User: A phenylalanine sits among helical hydrophobic residues, bordered by acidic ones, on a MafI family immunity protein from Candidatus Saccharibacteria. What does an antibody Fv need to bind there?

Target: MSLTKAIQDYIDKSPYLTNIDVELATMFNDVGEWAVALEHICTILAANGCVLSSQEMAELESLIDKTKKIEYEDFDDAFLNAVKEVSNIHSSRTSV

Starting Fv: VH: QVQLVESGGGLVKPGGSLRLSCAASGFTFSSYAMTWIRQAPGQGLEWVSYISKGGGDTYYADSVKGRFTISRDNAKNSLFLQMNSLRVEDTAVYYCARRRGRVSLDVWGQGTTVTVSS VL: DIQMTQSPSSLSASVGDRVTITCRASQSIRYFFNWYQQKPGKAPKLLIYAAVILQSGVPSRFSGSGSGTDFTLTISSLQPEDFATYYCQQIFRGTPVTFGQGTRLEIK

Co-folded model of the target and the binder:
Amino acid sequence: MSLTKAIQDYIDKSPYLTNIDVELATMFNDVGEWAVALEHICTILAANGCVLSSQEMAELESLIDKTKKIEYEDFDDAFLNAVKEVSNIHSSRTSV
Amino acid sequence: QVQLVESGGGLVKPGGSLRLSCAASGFTFSSYAMTWIRQAPGQGLEWVSYISKGGGDTYYADSVKGRFTISRDNAKNSLFLQMNSLRVEDTAVYYCARRRGRVSLDVWGQGTTVTVSS
Amino acid sequence: DIQMTQSPSSLSASVGDRVTITCRASQSIRYFFNWYQQKPGKAPKLLIYAAVILQSGVPSRFSGSGSGTDFTLTISSLQPEDFATYYCQQIFRGTPVTFGQGTRLEIK
């Protein structure tokens, strides 16, 4: 399965994204800006305090890992912070 | 910290040549396409040239095509602009800028001044 | 080529004012649109990318809206450090990029 298709499936299944966020993430993904698409998703998840299920978190981590291997891109500080914040929110829920 | 620093500007007569350099630090230079943007005194921003992350694709504004050559040395984290057959209308501050794909120019240097005058 | 037309060319405002700057593209560019701020003697700085997304480190009083052909930058409560020139930019095909002519925001 292509990275584009895998990211699009995650976007389409997400219950957390608004219509505009889906549109932006989809646009970035369509043009091969996979890291930007994932950054946008993570930023929204973190900003809204979204609590991901263990499956949703694992899927997100898998997409991030695949993107790193293919794009070979420096992730900026905003993206790294957003991922950390999403992960911290998830860990807090699972420890209760 | 992410930084771009231009150098090589100066005063030159019409028809002359200059080579601008841009030194990158704080990021993986070879992962980014790069751009030169210029700004004439009191004027707006004008795109000059683009080079892909590997150096294989280059593009130029019509106003500089055939006279300017963009290049990069990824081992030295350096971007260059060779400017030949300079004209008075090339007088500007020249910025190098980091290209984030098809999204933005997210990091800029402070610029180097080129003055072309008789 | 895609033309970017900014309005107004210059604007006078007071600290605390709400400020709106517009930009129009000559054809639809979807969300491939950016706003930059430039202070005198300084390089441009990215404020907003994809028309609506705030660049990291940019204060939340800045916002962008629009898509397609019509775009707006809003400063909700103007601060002394916001007096600058603002440029819009399209990146629809990646290259060439084009900038608007700029909007100079001055203290009243």

Advisor: Every structure and binding effect here is computed, not measured. That phenylalanine is F28, and the site runs from I20 to H40 and through the 70s. Target residues have no prefix, while H: and L: mark the antibody's heavy and light chains, each numbered sequentially.

User: H:F27 grazes D74, H:R102 contacts V31 and E33, and H:V103 rests on F28, E33 and V36. Characterise the binding outcome of H:F27K, H:R102N and H:V103L together.

Advisor: Impaired binding is predicted. H:N102 keeps the backbone hydrogen bond to E33 but leaves V31, H:L103 covers only F28 and V36, and hydrogen bonds to D74 disappear. Any of these losses may matter.

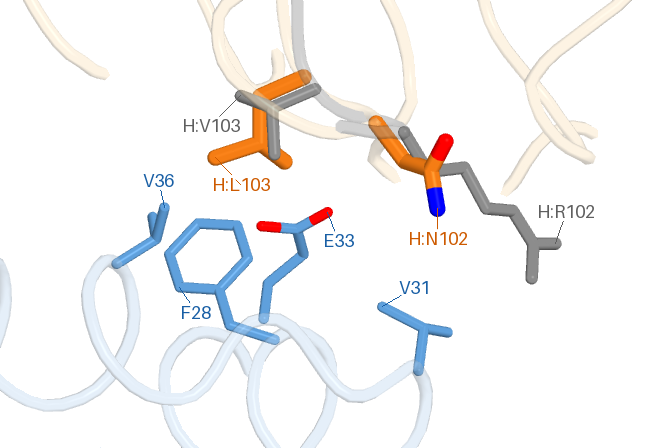
H:V103L and H:R102N near F28, V31, E33 and V36, with old side chains gray, new ones orange and target residues blue. Here and below, any dashes link polar atoms that lie close in one sampled model; the description keeps to bonds found in a majority of the models.

User: H:Y32 hydrogen-bonds to the D74 backbone, and H:R100 forms a salt bridge with E39. Up, down or flat: how does the H:Y32H, H:R100E variant affect binding?

Advisor: Sharply down, in the prediction, with no reliable bound structure. Glutamate plausibly repels E39, though losing the tyrosine may contribute.

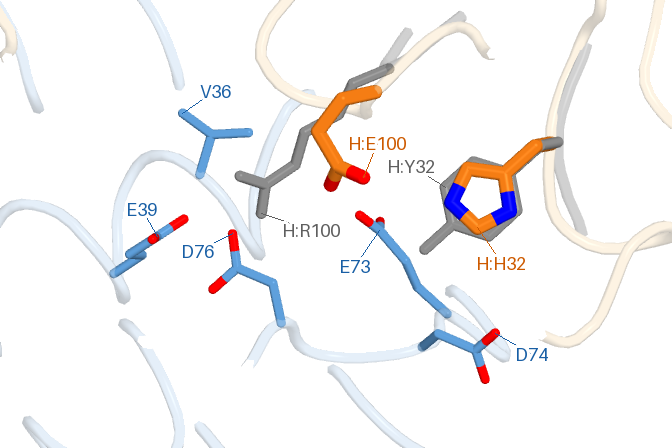
H:R100E and H:Y32H laid onto the parent's pose, near E39, D74 and D76.

User: H:K53, H:G101 and L:Y49 brush E71, E33 and E39, respectively. What is the net effect of H:K53H, H:G101N and L:Y49M?

Advisor: Essentially no net effect is predicted, so the parent sequence stays. H:N101 adds hydrogen bonds to E33 and E73, which may only repay the cost of displacing water.

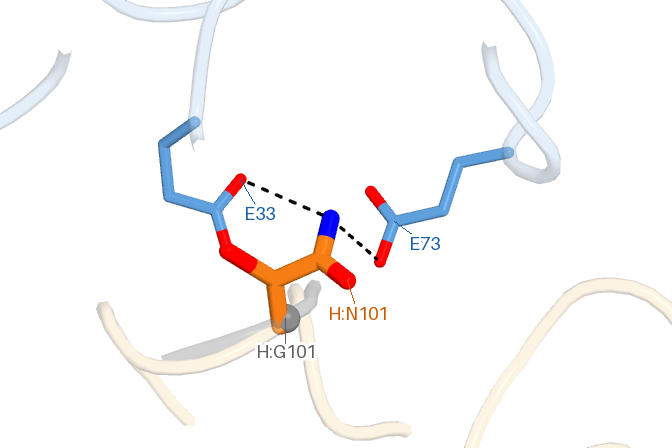
H:G101N beside E33 and E73.

User: L:A50 lies against F28, and L:I53 against L24, F28 and H40. After L:A50V and L:I53W, does binding go down?

Advisor: Yes, predicted binding falls. The antibody's placement becomes uncertain, and the larger side chains may crowd the surface around F28.

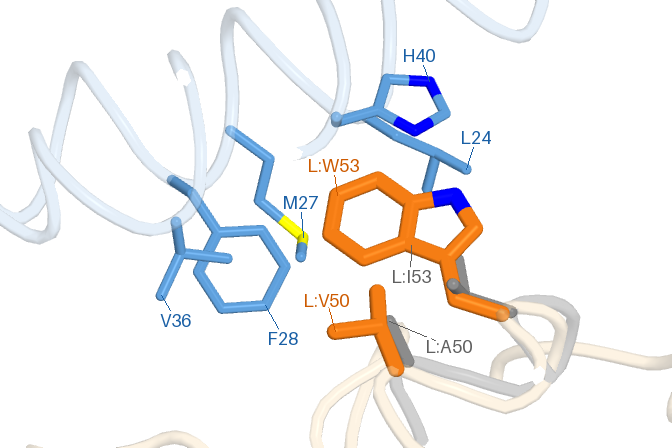
L:I53W and L:A50V near L24, F28 and H40.

User: Returning to H:F27 beside D74 and H:R100 paired with E39, characterise the effect of H:F27M with H:R100K.

Advisor: Favourable: predicted binding improves, and this becomes the parent sequence. Lysine keeps the E39 salt bridge, H:M27 makes no lasting contact, and L:R30 gains a bridge to D30. That may outweigh the hydrogen bonds lost at Y72 and D74, but neither replacement can be credited alone.

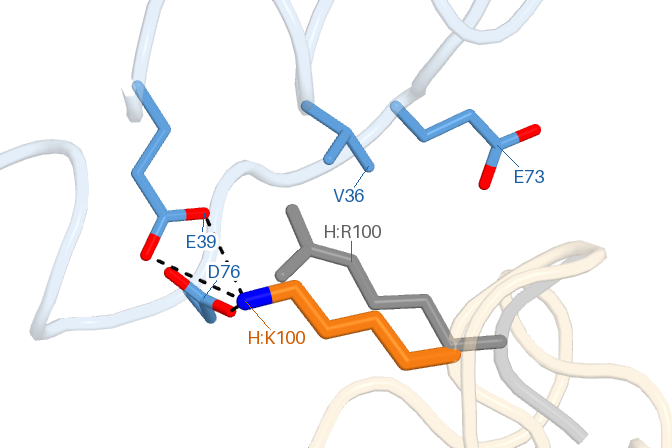
H:R100K near E39, E73 and D76.

User: H:K100 pairs with E39, and H:G101 skims E33. Do H:K100R and H:G101R strengthen or weaken the complex?

Advisor: Neither, as modelled, so they are not kept. H:R100 bridges E39 and D76, while H:R101 bridges E71 and E73. Water may compete too well for these charges to allow a gain.

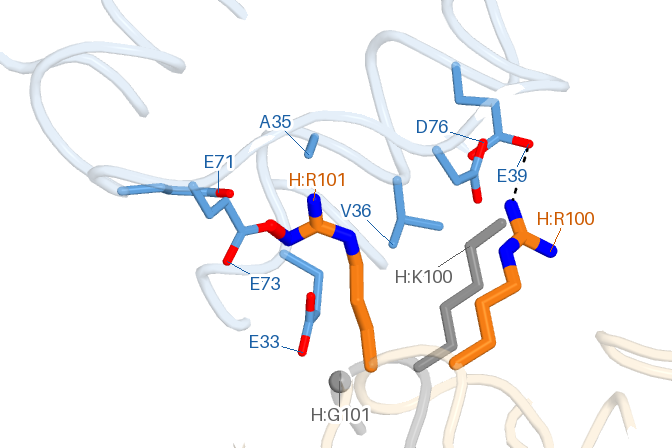
H:G101R and H:K100R among E39, E71, E73 and D76.

User: H:S31 grazes E73 and D74, while L:Y31 spans I20, E23, L24 and M27. What is the binding outcome of H:S31H with L:Y31V?

Advisor: Binding is predicted to be impaired. H:H31 gains contacts with Y72 and D74, but L:V31 reaches only M27, L:R30 leaves D30, and L:F32 leaves M27. Valine is probably too short to cover this helix.

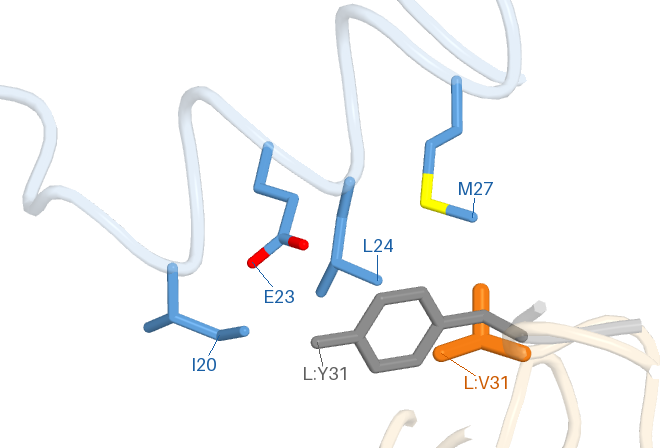
L:Y31V against I20, E23, L24 and M27.

User: L:Y31 covers that helix, L:I53 meets L24 and H40, and H:K53 brushes E71. Is binding up, down or flat with H:K53V, L:Y31T and L:I53V?

Advisor: Far down, by prediction. No dependable pose emerges, but shortening both light-chain residues could strip the packing around L24.

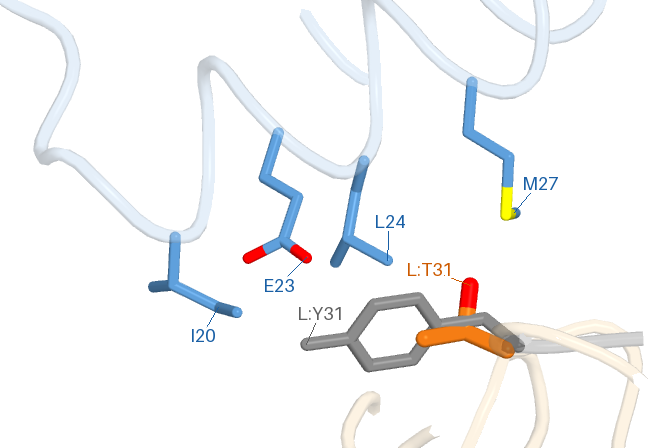
L:Y31T near I20, E23, L24 and M27.

User: With H:K100 bridging E39 and L:A50 touching F28, what is the net effect of H:K100H and L:A50Y?

Advisor: A large predicted loss, with the binding geometry unresolved. Mostly neutral histidine is a poor partner for E39, and tyrosine may not fit where alanine does.

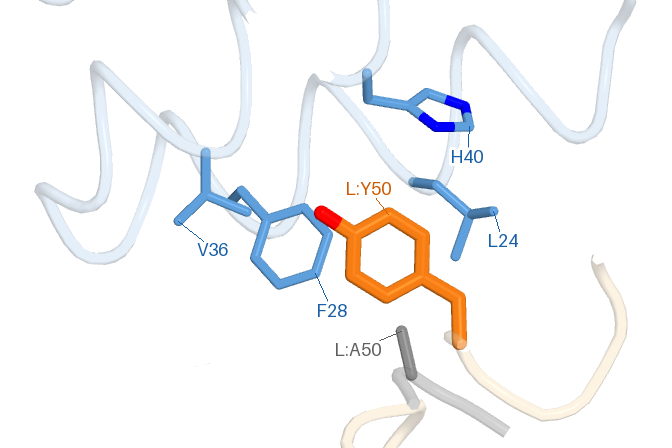
L:A50Y near L24, F28, V36 and H40.

User: H:Y32 now just reaches D76, H:G101 skims E33, and L:Y31 still covers its helix. Does binding drop after H:Y32L, H:G101N and L:Y31S?

Advisor: Yes, it is expected to drop steeply, and there is no trustworthy pose. Since an earlier variant tolerates H:G101N, suspicion falls on the lost tyrosines.

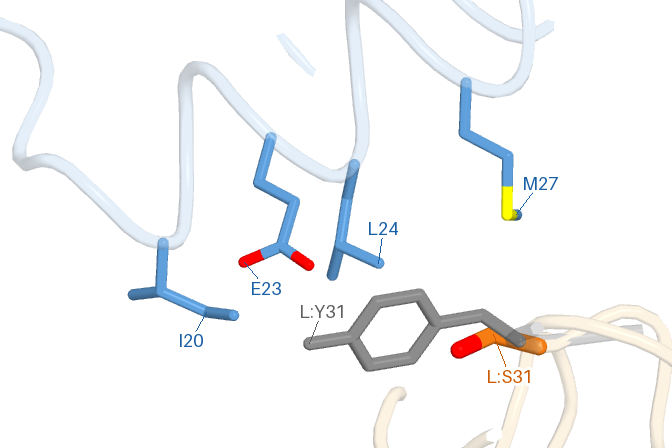
L:Y31S beside I20, E23, L24 and M27.

User: L:F33 has no stable target contact, unlike L:Y31 on I20, E23, L24 and M27. Characterise the effect of L:Y31R with L:F33L.

Advisor: Favourable: computed binding improves, and both join the parent sequence. L:R31 lies along E23 and M27 and forms a salt bridge with E23. Arginine seems to offer reach and charge that valine, threonine and serine lack. L:L33 stays off the target, though it could act indirectly.

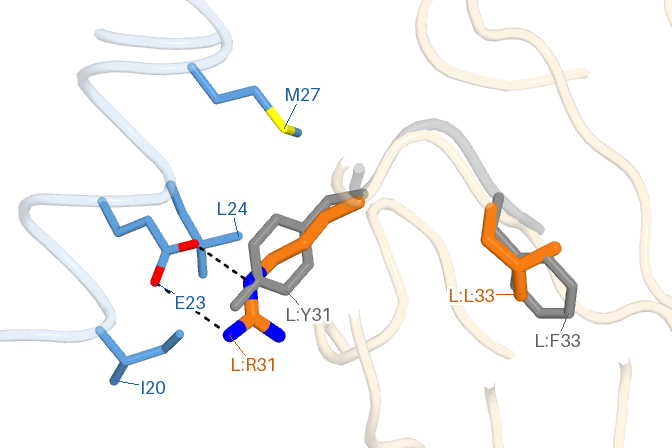
L:Y31R and L:F33L with I20, E23, L24 and M27.

User: H:Y32 brushes D76, L:Y49 brushes F28, and L:I53 sits on L24, F28 and H40. Do H:Y32W, L:Y49F and L:I53R strengthen or weaken the complex?

Advisor: They weaken the modelled complex. H:W32 leans on D76 and L:R53 hydrogen-bonds to H40, but that arginine misses F28, L:V52 leaves L24, and a bridge from H:K53 to E73 breaks. The patch around L24 may prefer isoleucine to a charged group.

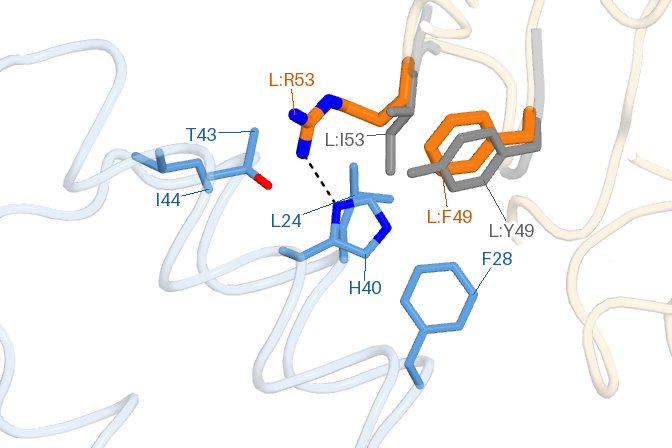
L:I53R and L:Y49F near L24, F28 and H40.

User: H:T28 hydrogen-bonds to D74, H:S31 grazes E73 and D74, and H:R102 lies over V31 and E33. Characterise the outcome of H:T28V, H:S31T and H:R102Y.

Advisor: Impaired binding, as predicted for the three together. H:V28 lacks the hydroxyl that bonds to D74, and H:Y102 keeps its backbone bond to E33 but packs only against V31. H:K53 again loses E73. Poorer pairing with the acids is a plausible cause.

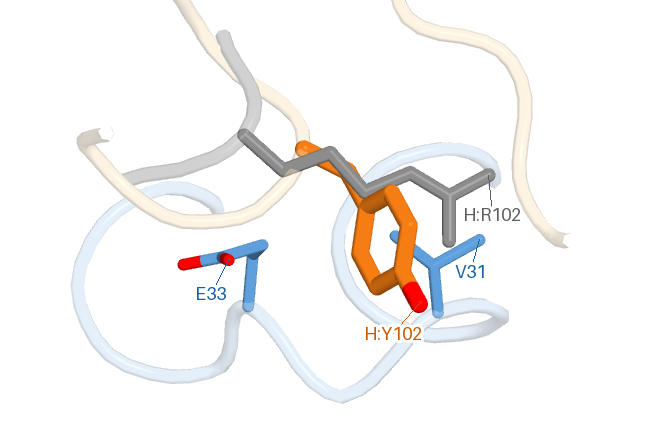
H:R102Y beside V31 and E33.

User: H:A33 and L:R93 make no lasting contact, and H:G101 skims the target's E33. Up, down or flat for H:A33E, H:G101A and L:R93K?

Advisor: Up, in the prediction, and all three enter the parent sequence. Their own contacts explain little, since only H:A101 touches the target, lightly, at E33 and V36. The benefit may be indirect: H:T28 switches from D74 to D77, H:S31 settles against D76, and H:D106 no longer sits near the like-charged D76.

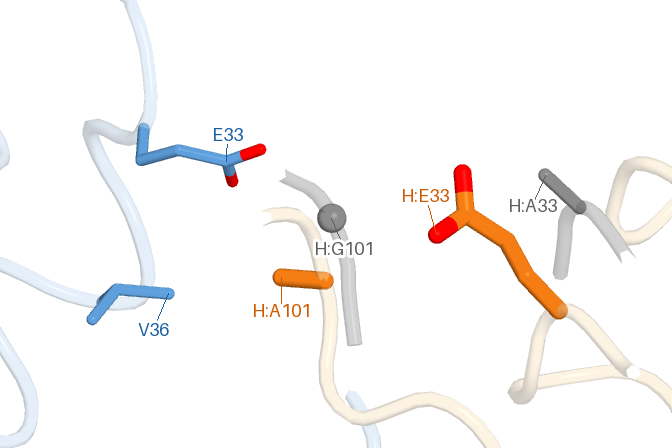
H:G101A and H:A33E with the target's E33 and V36.

User: H:S104 has no stable contact, while L:R30 rests on M27 and pairs with D30. What is the net effect of H:S104N and L:R30K?

Advisor: No clear net effect is predicted, and the parent sequence stays. L:K30 keeps M27 but loses D30, suggesting that this salt bridge is dispensable here.

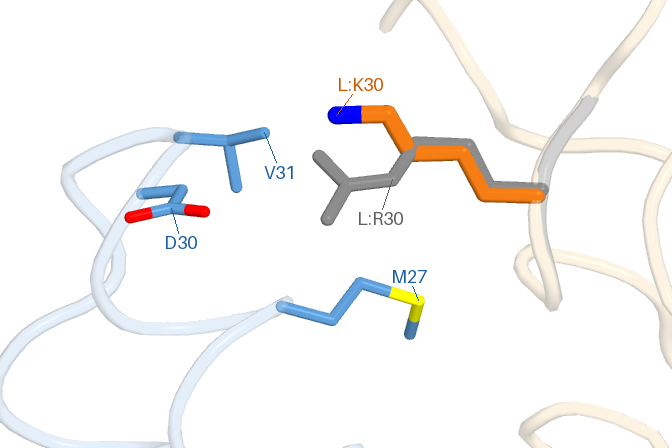
L:R30K near M27, D30 and V31.

User: H:G54 makes no consistent contact, and L:F32 covers M27 and V31. Does binding go down after H:G54H and L:F32V?

Advisor: Yes, predicted binding falls greatly. H:H54 only grazes E73, and L:V32 loses V31. The missing aromatic ring is the likelier cause, and a new salt bridge from H:R102 to E33 does not compensate.

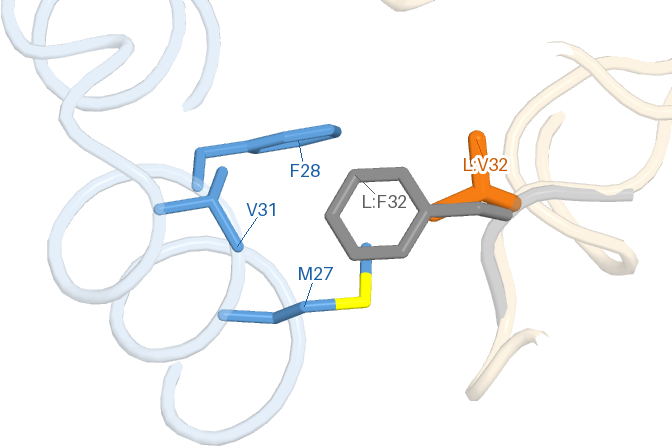
L:F32V near M27, F28 and V31.

User: Which design is best overall?

Advisor: The one carrying H:F27M, H:A33E, H:R100K, H:G101A, L:Y31R, L:F33L and L:R93K. It is predicted to bind far better than the start, with a confidently modelled interface.

Its sequence: VH: QVQLVESGGGLVKPGGSLRLSCAASGMTFSSYEMTWIRQAPGQGLEWVSYISKGGGDTYYADSVKGRFTISRDNAKNSLFLQMNSLRVEDTAVYYCARRKARVSLDVWGQGTTVTVSS VL: DIQMTQSPSSLSASVGDRVTITCRASQSIRRFLNWYQQKPGKAPKLLIYAAVILQSGVPSRFSGSGSGTDFTLTISSLQPEDFATYYCQQIFKGTPVTFGQGTRLEIK

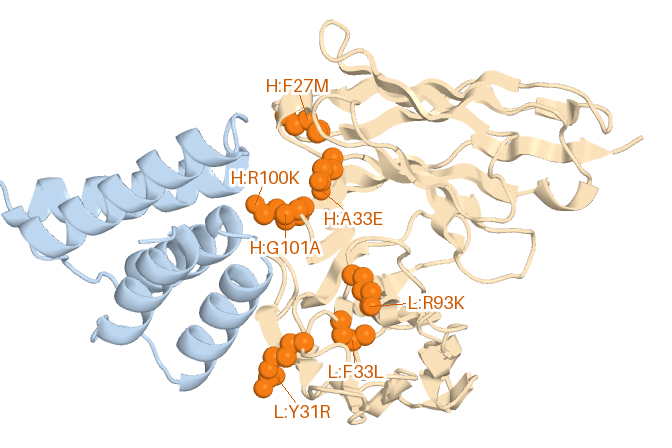
The whole final complex, with the target pale blue, the binder pale orange and side chains that differ from the start as orange spheres.

User: What does this target want from a binder?

Advisor: The predictions favour close hydrophobic packing on the helices: aromatic L:F32 over M27 and V31, aliphatic L:V52 and L:I53 around L24, H:V103 on F28 and V36, and a small residue at L:50. They also favour long, positive side chains facing particular acids, with L:R31 at E23, H:K100 at E39 and D76, H:K53 at E73, and H:R102 along V31 and E33. H:T28 and H:Y32 supply hydrogen bonds to D77.

They disfavour short side chains at L:31 or L:32, bulk at L:50, tryptophan or arginine at L:53, and losing the positive charge at H:100. Extra polar contacts from H:101 bring no evident gain. Because every variant combines replacements, each of these preferences remains an inference.